An aspartate on a helix of the target, a SPOR domain-containing protein from Acidobacteriota, stands out at this site: two tyrosines of the starting nanobody hydrogen-bond to it, and a leucine rests against it. All structures and outcomes here are computed, and none is measured.

Target sequence: MKNTKFIVKVNRGGTHVLQYVRRIDRTPIQTTINRKLALVMGRFTAEDAVKSLQNSRCSPELVSVQVRA

Starting nanobody: QVQLVESGGGLVQAGGSLRLSCAASRRPISDYTIAWFRQAPGKEREFVAKIRGGDGSTTYGDSVKGRFTISRDKGKNTVYLQMDSLKPEDTAVYYCAAALPAFARDRPEGYHYWGQGTQVTVSS

In silico complex, binder last:
């Protein structure tokens, strides 16, 4: 049975370096350039992260990933 | 999306106590930092207290430290604000708010989910 989970991809406008959300469990948010270290989240948590990151300098995006049960 | 409903507000005499509840639905409170803010007429929202979802750590605003206690019951998916030694200056609408812990500061801007508020009035 396949489970759809999500990672959050972030293009930070000032750096133009593609990053991924790594930790959300305390301030400040942490990101990484290493996709393999991206935090895998359920849909609602990922959507919350996107909403919280959205601004004129940051274009967050949901990316679905398939994980085996 | 997490949904929040406050209750427990009312009229109380100075020196008295009141317990506010923030009932959450659709998402577990352990995924968020839940904070209380308050707003008196004509003033900006003021940070009161927060409890972090992961480890349950608490932070208090200077004006309420020692008098107010934030706590949670994960089984009831509810956060509480116990308010003791109440003063007339505590009179305000009290709001609970939720944010992912990484965005939850002592300012309202990081919180995207808010309850409707509950009025607390402390008479002298």
């Amino acid at each position: 049975m396949k489970n759809t989970k999500f990672i959050v991809k972030v293009n930070r406008g000032g750096t133009h370096v593609l990053q991924y959300v790594r930790r959300i469990d305390r301030t400040p948010i942490q990101t990484t350039i290493n996709r393999k270290l991206a935090l895998v989240m359920g849909r609602f948590t990922a959507e919350d992260a996107v909403k919280s990151l959205q601004n004129s300098r940051c274009s967050p995006e949901l990316v679905s990933v398939q994980v085996r049960a | 999306q997490v949904q929040l409903v406050e209750s427990g507000g009312g009229l109380v005499q100075a020196g008295g106590s009141l317990r506010l509840s923030c009932a959450a639905s659709r998402r577990p409170i352990s995924d968020y930092t839940i904070a209380w803010f308050r707003q008196a007429p004509g003033k900006e929202r003021e940070f009161v207290a927060k409890i972090r979802g992961g480890d349950g750590s608490t932070t208090y605003g200077d004006s309420v430290k020692g008098r107010f206690t934030i706590s949670r019951d994960k089984g009831k998916n509810t956060v509480y604000l116990q308010m003791d030694s109440l003063k007339p200056e505590d009179t305000a609408v009290y709001y609970c708010a939720a944010a992912l812990p990484a965005f939850a500061r002592d300012r309202p801007e990081g919180y995207h989910y808010w309850g409707q508020g509950t009025q607390v009035t402390v008479s002298s």

That aspartate is Asp48, with both chains numbered sequentially rather than by an antibody scheme. Each round makes one swap in the baseline, the best nanobody so far.

Problem: Proline 101, in the binder's CDR3 loop, touches target Asp25 and makes a backbone hydrogen bond to Thr27. What does proline 101 to isoleucine do?

Solution: The variant is far less likely to bind than the baseline, by the model. No reliable pose emerges, perhaps because the loop needs proline's ring to hold its shape.

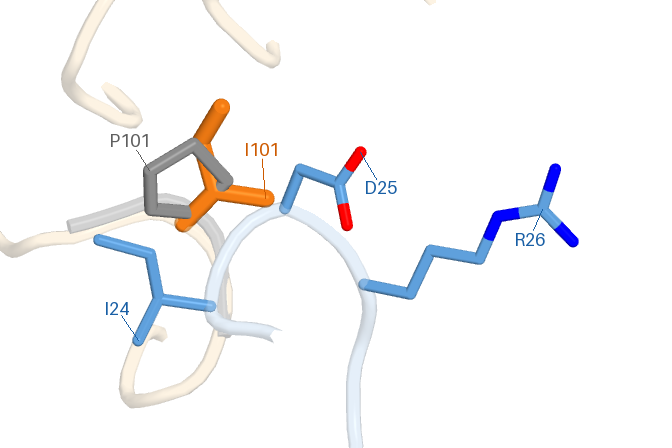
Proline 101 (gray) to isoleucine (orange), with target Ile24, Asp25 and Arg26 in blue. Only one of the repeated predictions is pictured each time, with dashes for its possible hydrogen bonds; the text goes by what most predictions agree on, which may be fewer bonds.

Problem: What about proline 101 to glutamine, a polar residue beside target Asp25?

Solution: It underperforms badly in silico, and its placement is uncertain. Glutamine can form hydrogen bonds, but it probably leaves the backbone too free.

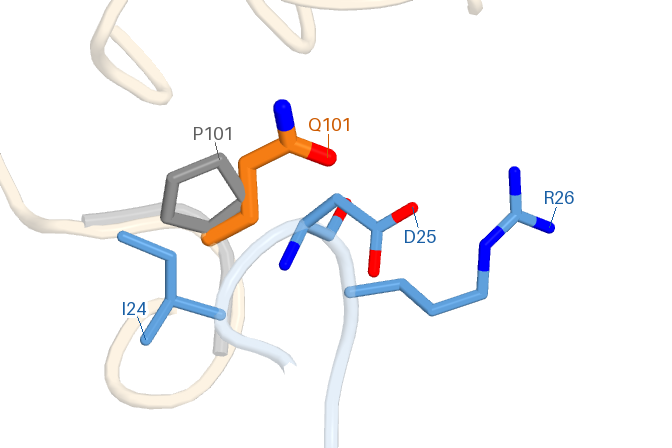
Proline 101 to glutamine, overlaid on the earlier pose by target Asp25 and Arg26.

Problem: Binder Leu100 lies against target Ile24, Asp48 and Ala49. How does leucine 100 to histidine fare?

Solution: By the model, binding is much less likely. With no dependable pose, one can only infer that a polar ring suits this partly nonpolar patch poorly.

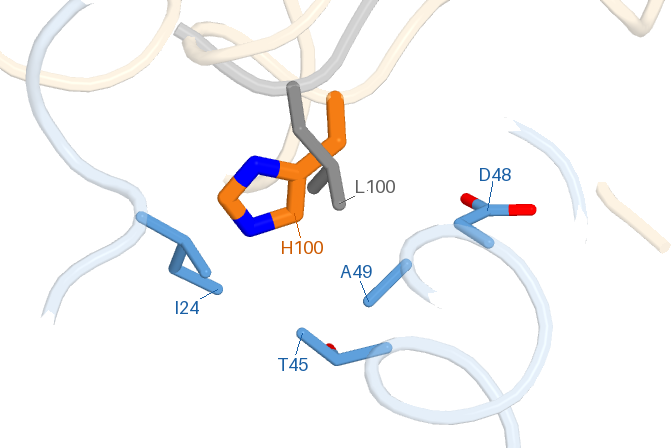
Leucine 100 to histidine, among target Ile24, Thr45, Asp48 and Ala49.

Problem: How does that patch respond to leucine 100 to phenylalanine?

Solution: This swap greatly underperforms in silico and yields no convincing complex. Phenylalanine is hydrophobic too, so leucine's size and branched shape may be what matter.

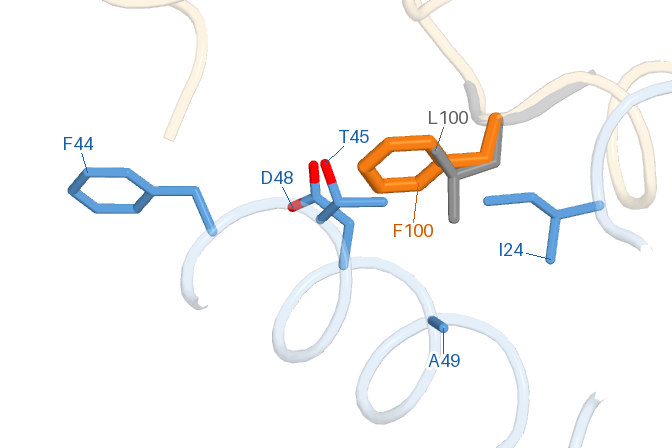
Leucine 100 to phenylalanine, superimposed on the earlier pose near target Ile24, Asp48 and Ala49.

Problem: Binder Arg105, in CDR3, leans on target Thr27. What follows from arginine 105 to tyrosine?

Solution: The variant far outperforms the baseline in silico and replaces it. Tyr105 still touches Thr27, while binder Pro101 loses its backbone hydrogen bond to that residue. A hydroxyl-bearing ring may suit the partly polar threonine better than a flexible, charged chain does, though the contacts alone do not explain the gain.

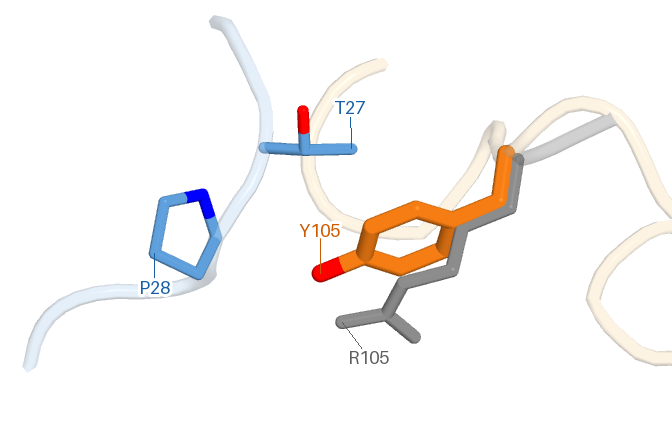
Arginine 105 to tyrosine, beside target Thr27 and Pro28.

Problem: With binder Tyr105 now against target Thr27, what does tyrosine 105 to glutamine do?

Solution: Binding becomes far less likely, by the model, and the pose is unresolved. A flexible amide probably cannot replace the ring's broad surface.

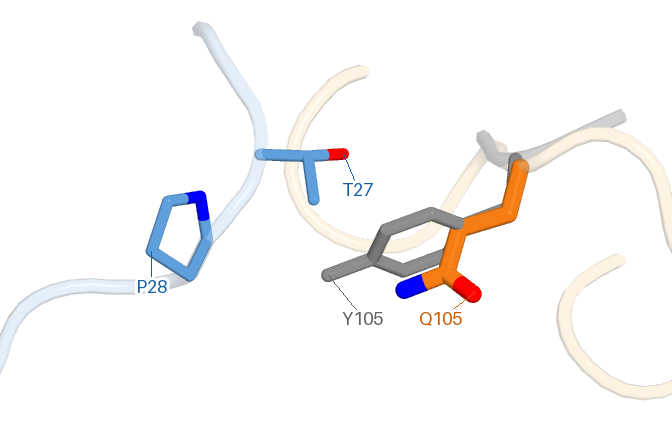
Tyrosine 105 to glutamine, near target Thr27 and Pro28.

Problem: Binder Arg27, in CDR1, rests on target Phe44. What comes of arginine 27 to aspartate?

Solution: In silico, it underperforms by a wide margin. No trustworthy pose results. Arginine's long, positive side chain can lie along an aromatic ring, a role that short, negative aspartate is unlikely to fill.

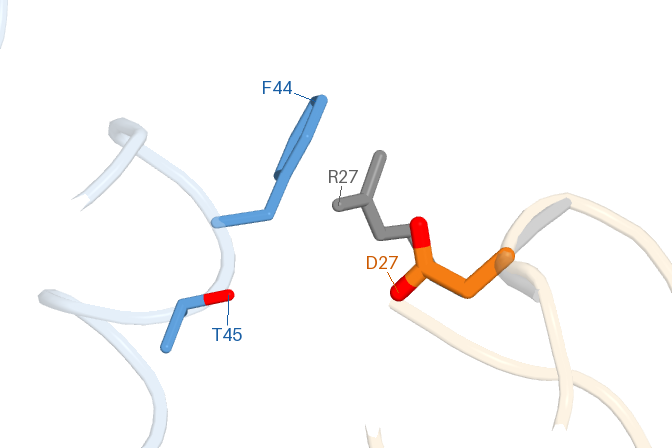
Arginine 27 to aspartate, laid onto the earlier pose beside target Phe44 and Thr45.

Problem: Tyrosine 105 to phenylalanine removes the hydroxyl from the ring touching target Thr27. What is the effect?

Solution: The design is much less likely to bind, by the model. Phe105 still meets Thr27, so the contacts do not account for the loss. The hydroxyl appears to matter, although no hydrogen bond from it to the target is seen.

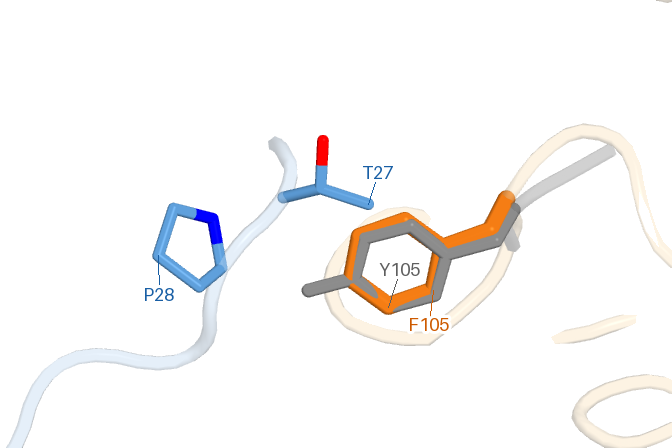
Tyrosine 105 to phenylalanine, with target Thr27 and Pro28.

Problem: Binder Asp31, in CDR1, only grazes target Thr45. How does aspartate 31 to tyrosine compare?

Solution: It underperforms the baseline in silico. Tyr31 finds no consistent contact with the target, so its bulk seems to add nothing to the interface.

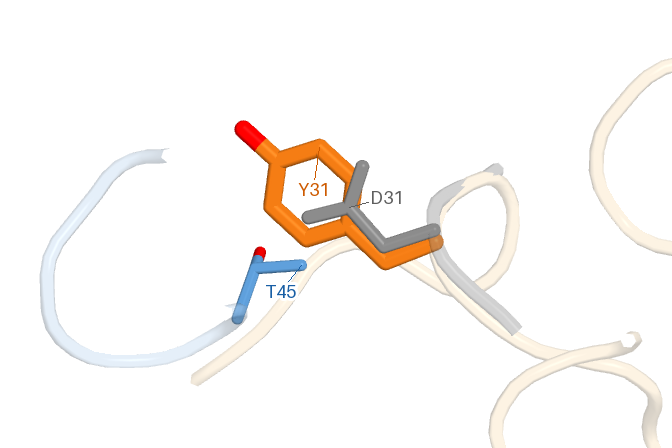
Aspartate 31 to tyrosine, shown with target Thr45.

Problem: What happens when tyrosine 105 to histidine puts a different ring by target Thr27?

Solution: The model rates binding far less likely and gives no clear pose. Histidine's smaller ring may lack tyrosine's surface and reach.

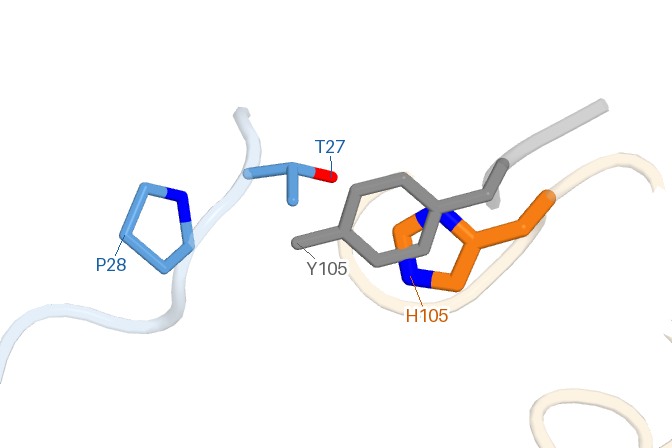
Tyrosine 105 to histidine, next to target Thr27 and Pro28.

Problem: Binder Phe103 nestles against target Ile29, Ser52 and Leu53. What does phenylalanine 103 to asparagine bring?

Solution: The variant heavily underperforms in silico and cannot be placed with confidence. A small amide presumably covers the target's isoleucine and leucine poorly.

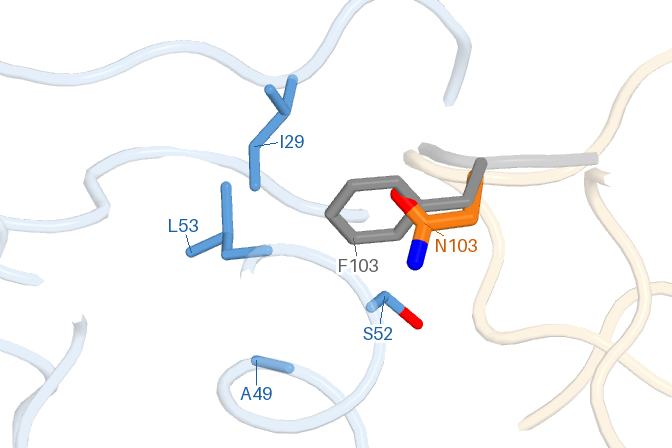
Phenylalanine 103 to asparagine, overlaid on the earlier pose among target Ile29, Ser52 and Leu53.

Problem: How does tyrosine 105 to asparagine play out at the contact with target Thr27?

Solution: It is far less likely to bind, by the model, and has no reliable pose. As with glutamine, polarity without the ring seems insufficient.

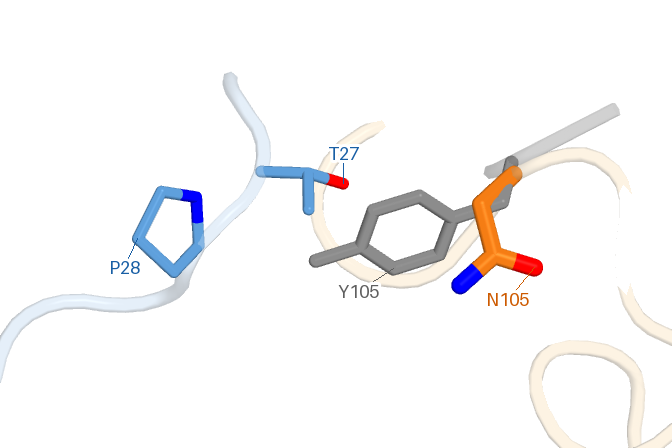
Tyrosine 105 to asparagine, alongside target Thr27 and Pro28.

Problem: Phenylalanine 103 to glycine removes the side chain that meets target Ile29, Ser52 and Leu53. What results?

Solution: The swap underperforms severely in silico, leaving the binding mode uncertain. Lost hydrophobic packing would explain both swaps here, and glycine may also loosen the loop.

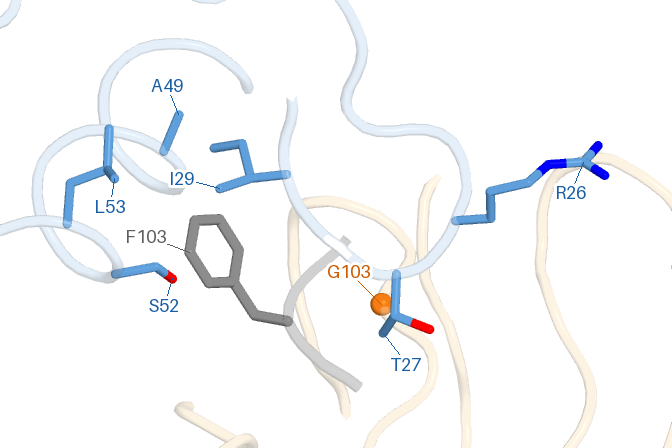
Phenylalanine 103 to glycine, superimposed on the earlier pose near target Ile29, Ser52 and Leu53.

Problem: Tyrosine 105 to serine keeps a hydroxyl at the position touching target Thr27. How does it do?

Solution: By the model, this variant is much less likely to bind. It has no dependable pose. Together with the phenylalanine result, this suggests that the position needs both ring and hydroxyl.

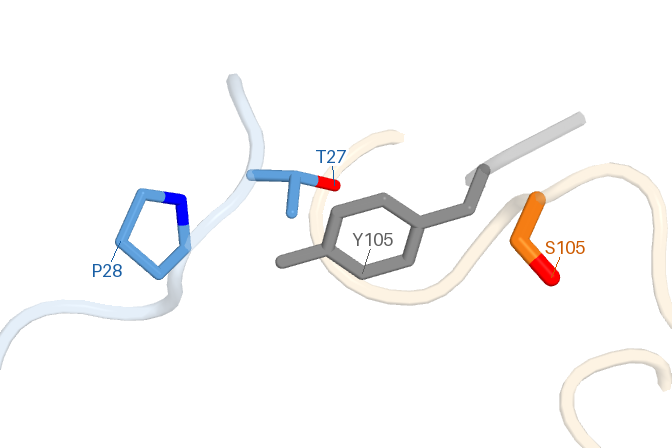
Tyrosine 105 to serine, by target Thr27 and Pro28.

Problem: Binder Arg52, in CDR2, lies against target Arg26, bringing like charges close. What does arginine 52 to glutamine change?

Solution: It underperforms in silico. Gln52 hydrogen-bonds to the backbone of target Asp25 but gives up the contact with Arg26. That packing may be worth more than the new bond and the relief from repulsion.

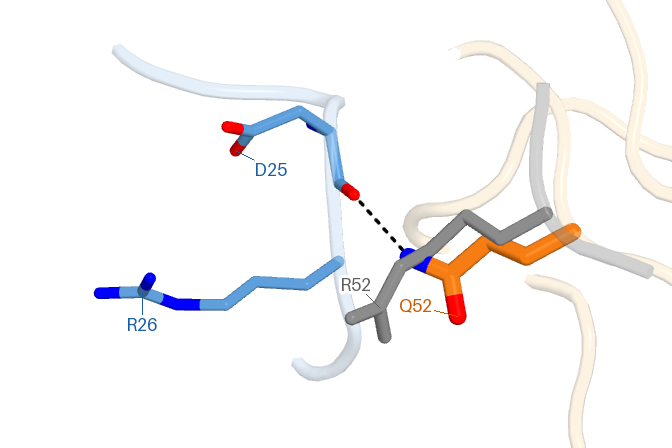
Arginine 52 to glutamine, with target Asp25 and Arg26.

Problem: Binder Pro101 still touches target Asp25. What does proline 101 to phenylalanine do?

Solution: Binding is far less likely, by the model, and no firm pose appears. Branched, polar and aromatic replacements all lose, which points to proline's constraint on the backbone.

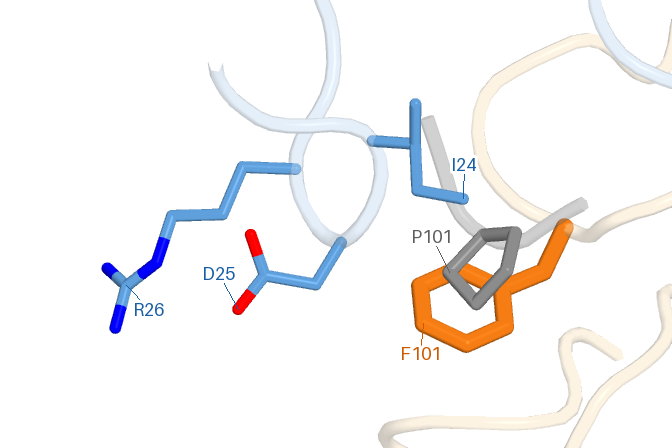
Proline 101 to phenylalanine, near target Ile24, Asp25 and Arg26.

Problem: Binder His112, in CDR3, contacts target Lys51 in the baseline. How does histidine 112 to leucine fare?

Solution: It outperforms the baseline in silico and is kept. Leu112 touches target Asp48 as well as Lys51. Charged side chains have nonpolar stems, and leucine plausibly fits against these better than histidine does.

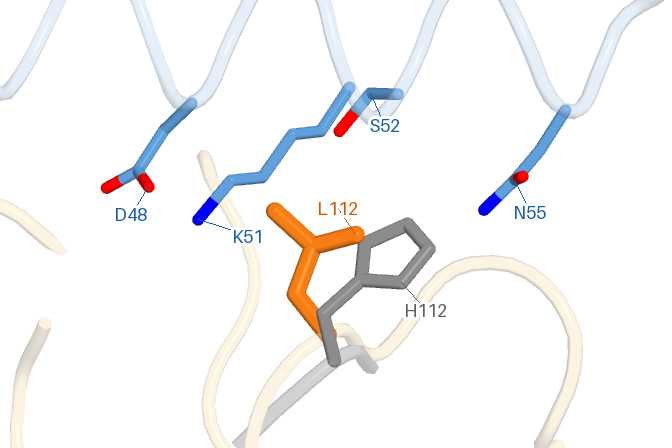
Histidine 112 to leucine, among target Asp48, Lys51, Ser52 and Asn55.

The best design overall combines arginine 105 to tyrosine with histidine 112 to leucine. It far outperforms the starting nanobody in silico, and its interface is predicted with confidence.

Final nanobody: QVQLVESGGGLVQAGGSLRLSCAASRRPISDYTIAWFRQAPGKEREFVAKIRGGDGSTTYGDSVKGRFTISRDKGKNTVYLQMDSLKPEDTAVYYCAAALPAFAYDRPEGYLYWGQGTQVTVSS

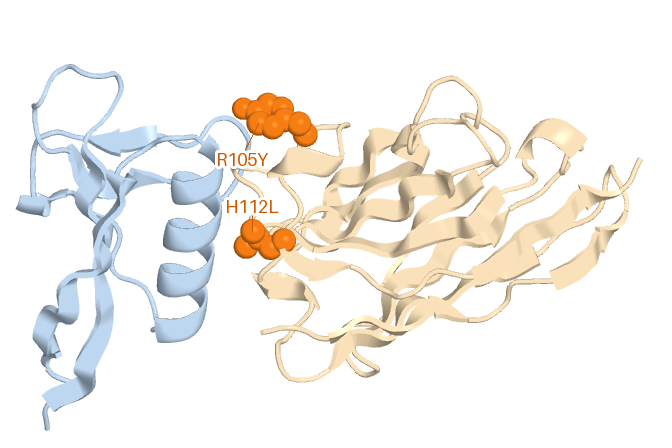
The whole final complex, with the target pale blue, the binder pale orange and the changed side chains, Tyr105 and Leu112, as orange spheres.

For this target, the predictions favor a binder whose CDR3 carries most of the interface with closely fitted, largely nonpolar side chains. They prefer leucine at 100 against target Asp48 and Ala49, proline at 101 against Asp25, and phenylalanine at 103 against Ile29, Ser52 and Leu53. Tyrosine, with both ring and hydroxyl, is favored at 105 beside target Thr27, and leucine at 112 along Asp48 and Lys51. Outside CDR3, binder Arg27 on target Phe44 and binder Arg52 on target Arg26 each do better than the one replacement tried.

The final model also has contacts that no swap tests. Binder Ala102 forms a backbone-to-backbone hydrogen bond with target Ile24, binder Tyr32 and Tyr113 hydrogen-bond to target Asp48, and Tyr113 also bonds to target Lys51.

The predictions argue against rings at binder position 100, replacing Pro101 or Tyr105, small or polar residues at 103, an acid at 27 and a bulky ring at 31. They also caution against removing a contact merely because it brings like charges together.